# Mutating an antibody Fv against a Neisseriaceae shikimate kinase

The target was a Neisseriaceae protein annotated as shikimate kinase, possibly one domain of it.

Target sequence: MEHAERASSLLKLISHPHRLMILCLLAQSERNVTEIVNIIGINQTAVSNHLAKLRAKGVVDYTRYHRILQYRITSPEIFNLLEAMCQVYCATDREAKQ

Starting design: VH: QVQLQESGPGLVKPSETLSLTCTVSGGSISFGSWSWVRQPPGKGLEWIGYIIVMVKTNYNPSLKSRLTISVDMSKSQFSLTLSSATAADTAVYYCARLRNSSGIPALDYWGQGTLVTVSS VL: DIVMTQSPLSLPVTPGEPASISCRSSQSLLDSNGNNVLAWYLQKPGQSPQLLIYLASNRASGVPDRFSGSGSGTDFTLKISRVEAEDVGVYYCMQGLNNLITFGQGTRLEIK

The two are predicted to dock like this:
């Protein structure tokens, strides 16, 4: 029961397409908000709100370098979950939807 | 150290689909950014497109209508298809890793290239 | 589309002398972070391109310090302080602004 509730909570966090994209970018490297905005193409307020939700759940955190917040993934569980999801969806995209 | 190797047929008939695969070794293809670049014989480099895995695909607008880039994570490969091939598509095709650590595109590892000739 | 124009297109150089290659973009390459989104590549004869410079002025790993990049906005320069025989090949600039990539037409550097 407790493991199922933790897993469900993590899945709810990544069920939003933009949060999934943000996490996949952070799995590649640390990034600030402006870098994420430039890659994904949604407005800065939206990116900051998604990062705040992820941080509140302990999935990401940042290091301050003067005026810049450099975000990173801090949850090994979410990193492993993201990788598993990529393997499933990339295999599906290769085949016809039958 | 990341290594990239192109593979695919060297000869494609006009109007058929050009298909190439790049095998990634010495590093994970997961959460990576992967690009295709081509070079017609004796000419300069032309960017084809790149994929940021699970995030987005960006295509050269001049090729976008004929172009697909995809990833097969189980084989550690990414692929290029270019439909309706013409002689203008004859080139050496390179795969390359897009360095994305600062959010700025730069192609830091390249495959050796493979020549594709579009001819009857 | 951003057009990248290199000059000269052919550059014969005496070994030991400096070389300079210009790259001009049709639009500013400054992104919203204040970075110039420009890279330089060398393609030696019979080889794949290799990254020399990124963000206009940062040398890639393993690139000798005789290579330097400078410039901002629309005008960029690659300099080789003392040309060596292994520096022959074609040099390309590349812009990566707005999720699109465009190469310059190339500058062929050769020993005269």
């Amino acid at each position: 029961m407790e493991h199922a509730e933790r897993a469900s909570s993590l899945l709810k966090l990544i069920s939003h397409p933009h949060r999934l994209m943000i996490l996949c970018l952070l799995a590649q490297s640390e990034r600030n908000v402006t870098e994420i905005v430039n890659i994904i193409g949604i407005n800065q307020t939206a990116v900051s709100n998604h990062l705040a939700k992820l941080r509140a759940k302990g999935v990401v955190d940042y290091t301050r370098y003067h005026r810049i917040l450099q975000y990173r993934i801090t949850s090994p569980e979410i990193f492993n979950l993201l990788e598993a999801m990529c393997q499933v969806y990339c295999a599906t995209d290769r085949e016809a939807k039958q | 150290q990341v290594q990239l190797q192109e593979s695919g047929p060297g000869l494609v008939k006009p109007s058929e689909t050009l298909s190439l695969t790049c095998t990634v070794s010495g590093g994970s293809i997961s959460f990576g950014s992967w690009s295709w670049v081509r070079q017609p014989p004796g000419k300069g480099l032309e960017w084809i497109g790149y994929i940021i895995v699970m995030v987005k695909t960006n295509y050269n607008p001049s090729l976008k209508s004929r172009l697909t880039i995809s990833v097969d994570m189980s084989k550690s490969q990414f692929s290029l298809t270019l439909s309706s091939a013409t002689a203008a598509d004859t080139a050496v095709y390179y795969c390359a890793r897009l360095r994305n650590s600062s959010g700025i595109p730069a192609l830091d590892y390249w495959g050796q290239g493979t020549l594709v000739t579009v001819s009857s | 589309d951003i057009v990248m124009t290199q000059s000269p297109l052919s550059l014969p150089v005496t070994p030991g002398e400096p070389a300079s290659i210009s790259c001009r973009s049709s639009q500013s390459l400054l992104d919203s972070n204040g970075n110039n989104v420009l890279a330089w590549y060398l393609q030696k004869p019979g080889q794949s391109p290799q990254l020399l410079i990124y963000l206009a002025s940062n040398r890639a790993s393993g690139v000798p310090d005789r290579f330097s990049g400078s410039g901002s906005g629309t005008d960029f320069t690659l300099k080789i302080s003392r040309v060596e025989a292994e520096d022959v090949g074609v040099y390309y600039c590349m812009q990566g602004l707005n999720n699109l990539i465009t190469f310059g037409q190339g500058t062929r550097l050769e020993i005269k």

Numbering is sequential along each chain rather than by an antibody scheme. However plausible, all structures and binding effects here were computed, not measured.

The starting design rested mainly on its heavy chain. In CDR-H1, F31 packed against target C24, A27, Q28, F79, L82, E83 and C86, and S33 hydrogen-bonded to target Q28. In CDR-H2, M54 lay on target C24 and C86, V55 covered target M21 and L25, and K56 hydrogen-bonded to the backbone of target I39. Framework M73 met target C86, Q87 and C90, while framework D72 formed a salt bridge with target R94. Light-chain N99, in CDR-L3, hydrogen-bonded to the backbone of target N38.

Each step mutated the incumbent, the best design so far.

## Step 1

Per the model, binding after heavy-chain F31M, G32P and S102A and light-chain S32D moved sharply downward. No reliable pose emerged. Losing the broadly packed F31 ring or stiffening CDR-H1 with proline could have been responsible, but the mutations were not separated.

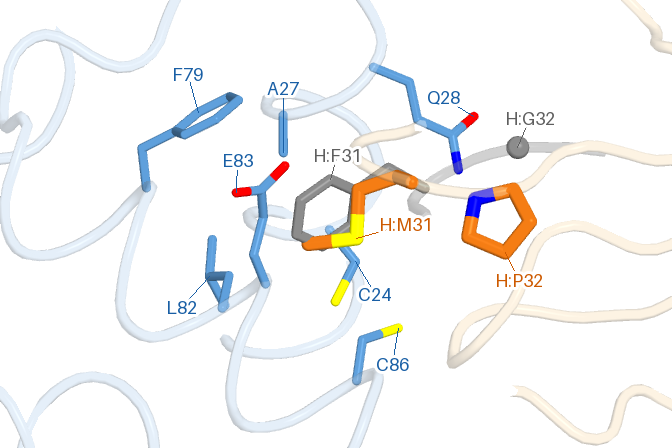
Heavy-chain F31M and G32P near target C24, Q28 and F79, with old side chains gray, new ones orange and target residues blue. These views use one predicted model apiece and draw its polar contacts as dashes; some don't hold up in repeat predictions, and the text doesn't count them.

## Step 2

Against the incumbent, the heavy-chain K56R variant roughly tied on predicted affinity. Arginine kept the positive charge and the hydrogen bond to the target I39 backbone, though not the packing on that residue. The starting design stayed.

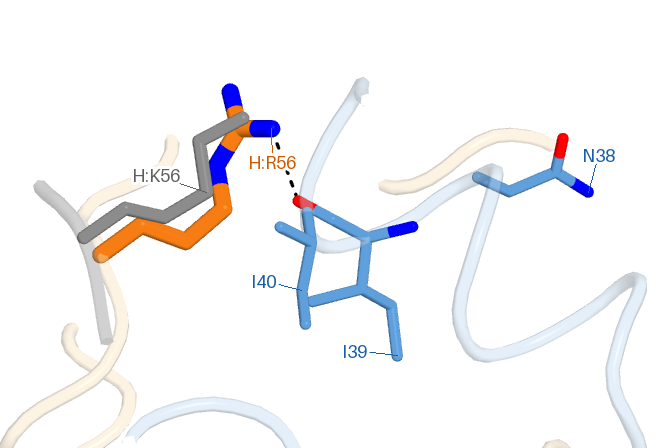
Heavy-chain K56R beside target N38, I39 and I40.

## Step 3

In this model, heavy-chain K56V and G103K appeared to leave the binder better at binding the target. V56 gave up the hydrogen bond and only grazed target I39, while neighbouring V55 gained packing on target C24. In CDR-H3, G103 had brushed target R31 and E35, but K103 found no stable partner. Valine may have helped CDR-H2 settle, although neither mutation can be credited alone. Both were carried forward.

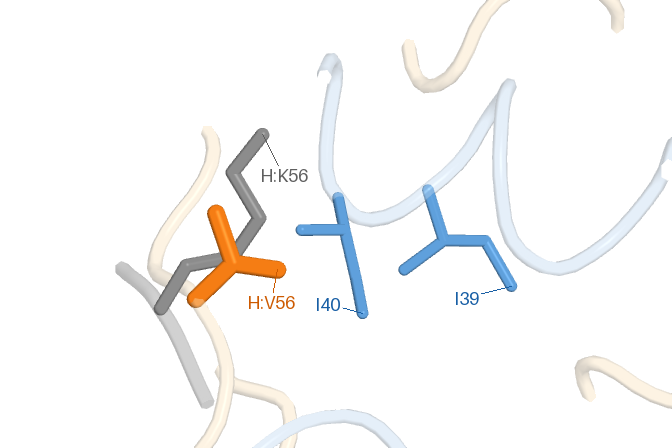
Heavy-chain K56V beside target I39 and I40.

## Step 4

With heavy-chain S30R, G32D, I52G and V55I, predicted affinity seemed far lower than the incumbent's. The variant could not be placed with confidence. Glycine removed a hydrophobic side chain near target L25, isoleucine enlarged an already packed position, and two charges entered CDR-H1. Any of these might have disrupted the fit.

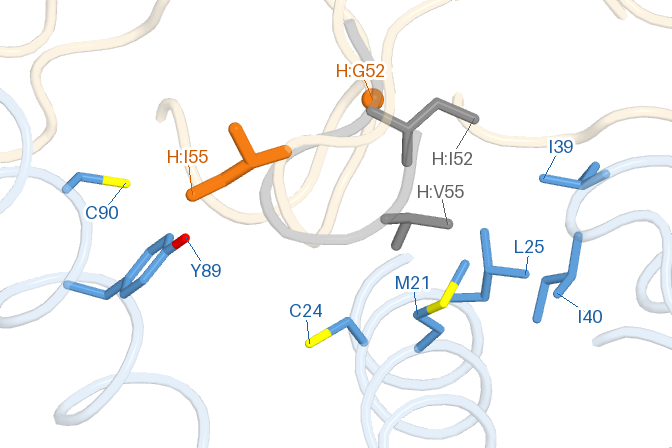
Heavy-chain V55I and I52G, overlaid on the earlier pose, near target M21, C24, L25 and I39.

## Step 5

Here heavy-chain S33T and S102Y with light-chain A60F and L100R raised predicted binding. Heavy-chain T33 preserved the hydroxyl and its hydrogen bond to target Q28. Where S102 had only skimmed target E35 and Q70, Y102 packed on target E30 and Q70 and hydrogen-bonded to E30. Tyrosine suits such polar surfaces by offering both a broad ring and a hydroxyl, but its share of the gain was not isolated. Neither light-chain position held a lasting contact before or after. All four mutations joined the incumbent.

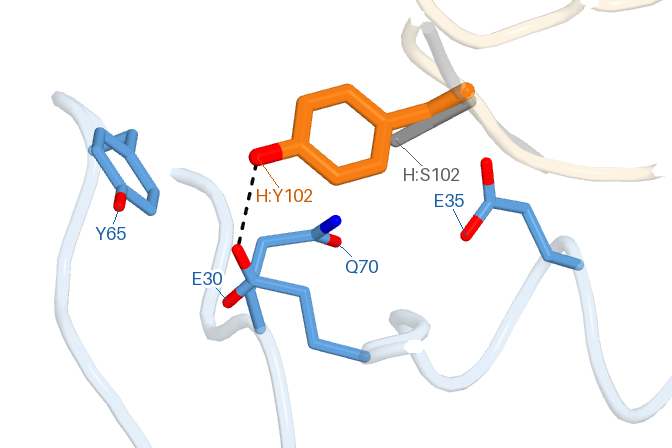
Heavy-chain S102Y among target E30, E35, Y65 and Q70.

## Step 6

Per the model, heavy-chain F31L, M54F, V56L and N100Q moved binding steeply downward. L31 reached target F79, L82 and C86 but lost F31's contacts with A27, Q28 and E83, including a backbone hydrogen bond to Q28. F54 added target M85, L56 packed on target I39, and Q100 retained a backbone hydrogen bond to target R31.

Elsewhere, heavy-chain V55 and M73 lost packing on target C24 and Q87 respectively, and light-chain D31 approached the like-charged target E35. The added bulk in CDR-H2 may have shifted the binder while leucine underfilled the ring's site.

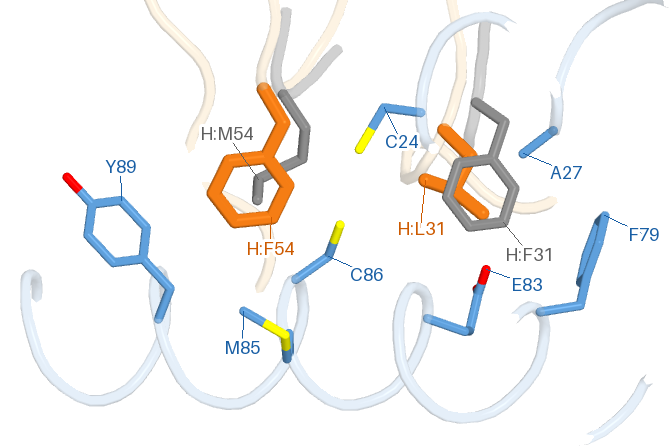
Heavy-chain F31L and M54F near target C24, F79, C86 and Y89.

## Step 7

Against the incumbent, the heavy-chain F31Y, V53F, M54L and S101Y variant lost heavily on predicted affinity. Its pose was too uncertain to read. Two rings replaced small residues that had hardly touched the target, and a hydroxyl was added at the largely hydrophobic F31 site, so crowding was a plausible cause.

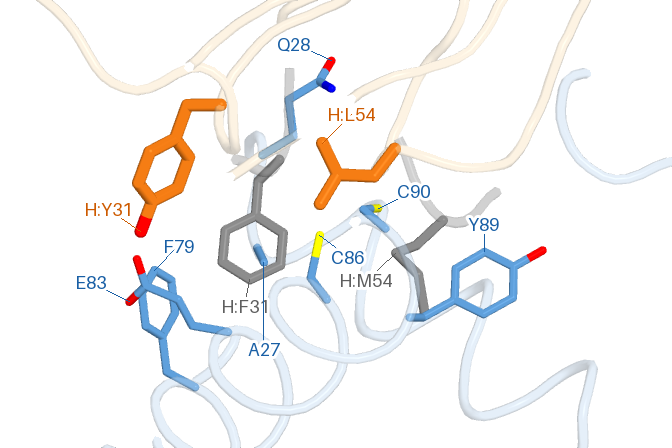
Heavy-chain F31Y and M54L, overlaid on the earlier pose, near target Q28, F79, C86 and Y89.

## Step 8

In this model, light-chain G96S appeared to leave the binder no better or worse at binding. Neither residue at this CDR-L3 position engaged the target steadily. Light-chain S32 gained packing on target T34 without evident benefit, and the mutation was not kept.

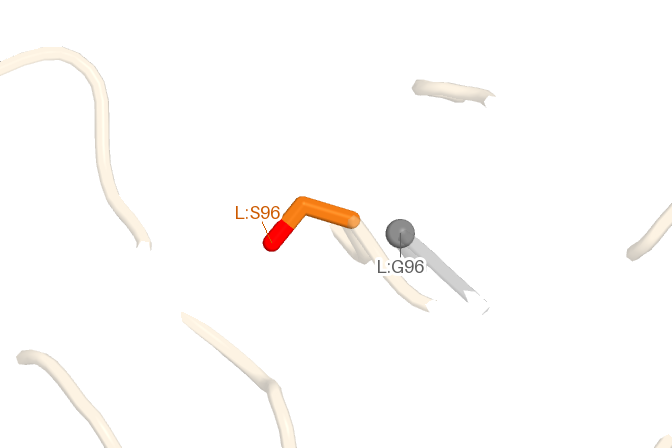
Light-chain G96S, with no target residue near enough to draw.

## Step 9

The light-chain N99S variant's predicted affinity was seemingly lower than the incumbent's. The asparagine had hydrogen-bonded to the target N38 backbone, whereas serine made only glancing contact, probably because it was too short. Heavy-chain I52 also lost its packing on target L25.

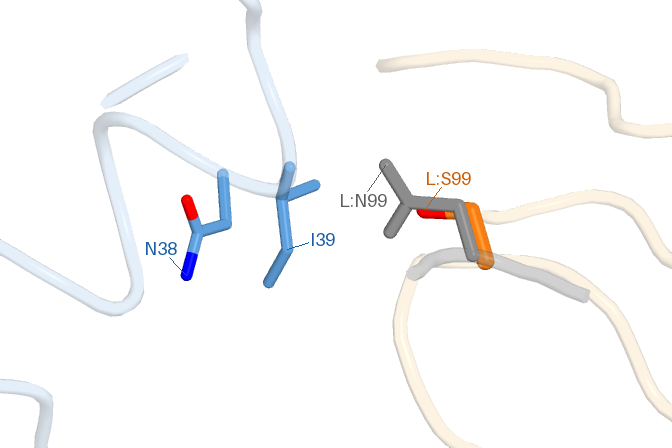
Light-chain N99S beside target N38 and I39.

## Step 10

Here heavy-chain I52H lowered predicted binding greatly. Histidine kept the packing on target L25 and added packing and a hydrogen bond with target Q28. However, heavy-chain F31 lost its backbone hydrogen bond to Q28, despite gaining target C24. The polar ring may have suited the leucine poorly and competed for Q28, showing that a new hydrogen bond need not be a net gain.

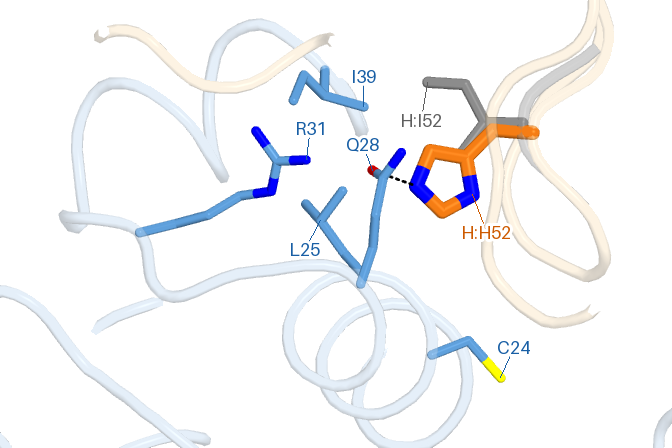
Heavy-chain I52H near target L25, Q28 and I39.

## Step 11

Per the model, binding after heavy-chain I52V, N100L and Y102K and light-chain S32V moved downward. Heavy-chain V52 scarcely reached target L25, and K102 lost tyrosine's hydrogen bond and packing. Heavy-chain L100 kept the bond to target R31, as a backbone interaction allows. New packing by light-chain V32 on target T34 and heavy-chain F31 on target C24 apparently did not compensate.

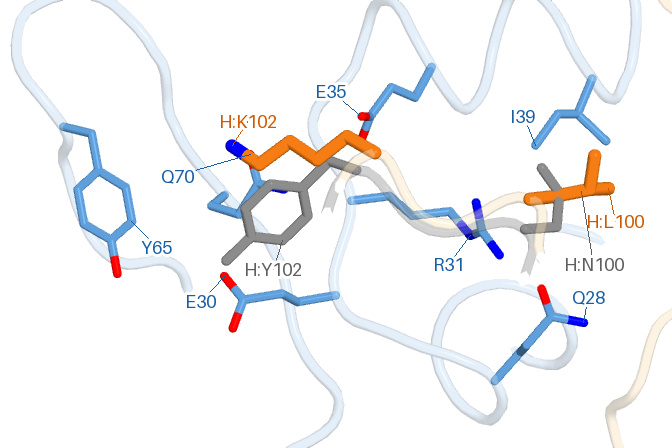
Heavy-chain N100L and Y102K near target E30, R31, E35 and Q70.

## Step 12

Against the incumbent, the heavy-chain Y102G and K103G variant about tied on predicted affinity. Tyrosine's contacts with target E30 and Q70 disappeared, the glycines merely brushed target S29, R31 and E35, and heavy-chain F31 gained target C86. The contacts did not explain the tie, which cautioned against crediting tyrosine for step 5. The incumbent kept Y102 and K103.

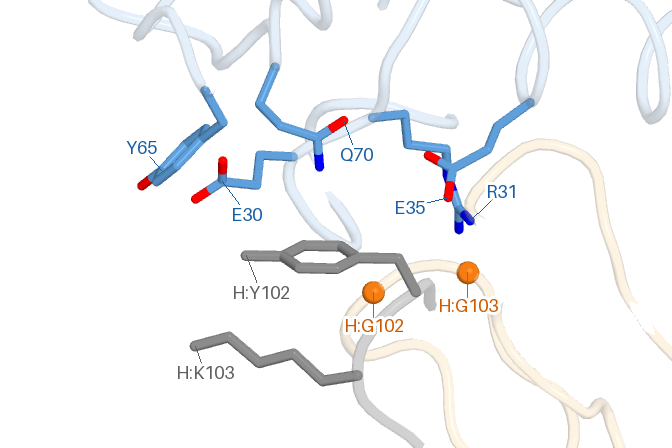
Heavy-chain Y102G and K103G near target E30, R31 and Q70.

## Step 13

In this model, heavy-chain G32A, M54E, V55P and S101I appeared to leave the binder much worse at binding. No dependable pose was found. M54 and V55 had covered target M21, C24, L25, C86 and Y89. Burying a glutamate on that hydrophobic surface would be costly, and proline could have distorted the loop, though neither was tested alone.

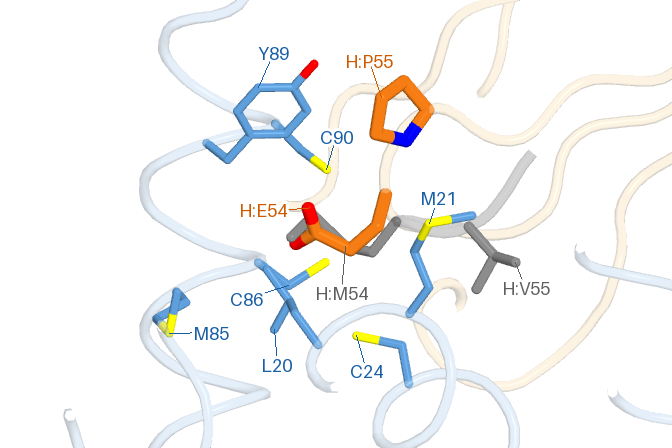
Heavy-chain M54E and V55P, overlaid on the earlier pose, near target M21, C24, C86 and Y89.

## Step 14

Seemingly, the light-chain N99L variant's predicted affinity was lower than the incumbent's. Leucine packed on target I39 but had no polar side-chain group to bond with the N38 backbone, and heavy-chain I52 again slipped off target L25. Together with step 9, this suggested that the position needed both reach and polarity.

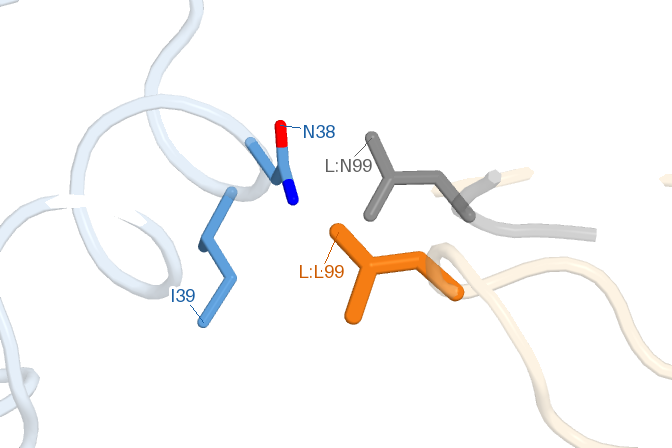
Light-chain N99L beside target N38 and I39.

## Step 15

Here heavy-chain P105H raised predicted binding. Neither residue contacted the target steadily, so the effect was presumably indirect: removing proline may have let CDR-H3 adjust. Heavy-chain Y102 gained a backbone hydrogen bond to target E35, and heavy-chain F31 gained target C24, although I52 lost its packing on target L25. The mutation was kept.

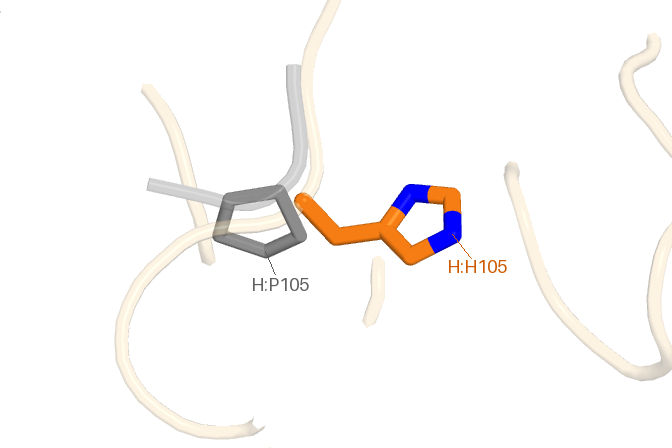
Heavy-chain P105H, with no target residue near enough to draw.

## The resulting design

The step 15 variant was the best overall, predicted to bind far better than the start, with moderate confidence in its interface. It carried heavy-chain S33T, K56V, S102Y, G103K and P105H, plus light-chain A60F and L100R.

Final design: VH: QVQLQESGPGLVKPSETLSLTCTVSGGSISFGTWSWVRQPPGKGLEWIGYIIVMVVTNYNPSLKSRLTISVDMSKSQFSLTLSSATAADTAVYYCARLRNSYKIHALDYWGQGTLVTVSS VL: DIVMTQSPLSLPVTPGEPASISCRSSQSLLDSNGNNVLAWYLQKPGQSPQLLIYLASNRFSGVPDRFSGSGSGTDFTLKISRVEAEDVGVYYCMQGLNNRITFGQGTRLEIK

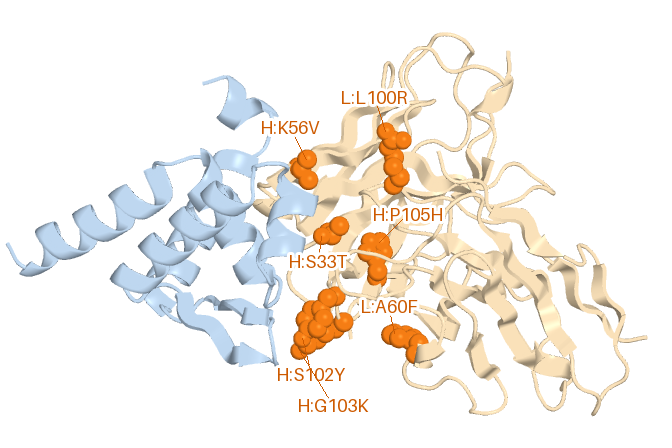
The final complex, with the target pale blue, the binder pale orange and side chains that differ from the start as orange spheres.

## What this target wants

The predictions favored hydrophobic cover for the target's helices: heavy-chain F31 against target C24, F79 and L82, M54 and V55 across target M21, C24, L25 and Y89, and M73 against target C86 and C90. Every variant replacing F31, M54 or V55 fared much worse, though always alongside other mutations. Heavy-chain position 52 did best as isoleucine, while position 56 did not need a positive charge.

Around that core, the modelled interface used polar partners. Light-chain N99 bonding to target N38 had the clearest support. In the final model, heavy-chain S30, T33 and N100 hydrogen-bonded to target E83, Q28 and R31 respectively. Heavy-chain Y102 packed on target E35 and Q70, and K103 formed a salt bridge with target E30, although this pair could be replaced at little predicted cost.

The predictions also favored histidine over proline at heavy-chain 105. They argued against histidine at heavy-chain 52, serine or leucine at light-chain 99 and, less certainly, charge, proline or extra bulk in the hydrophobic core.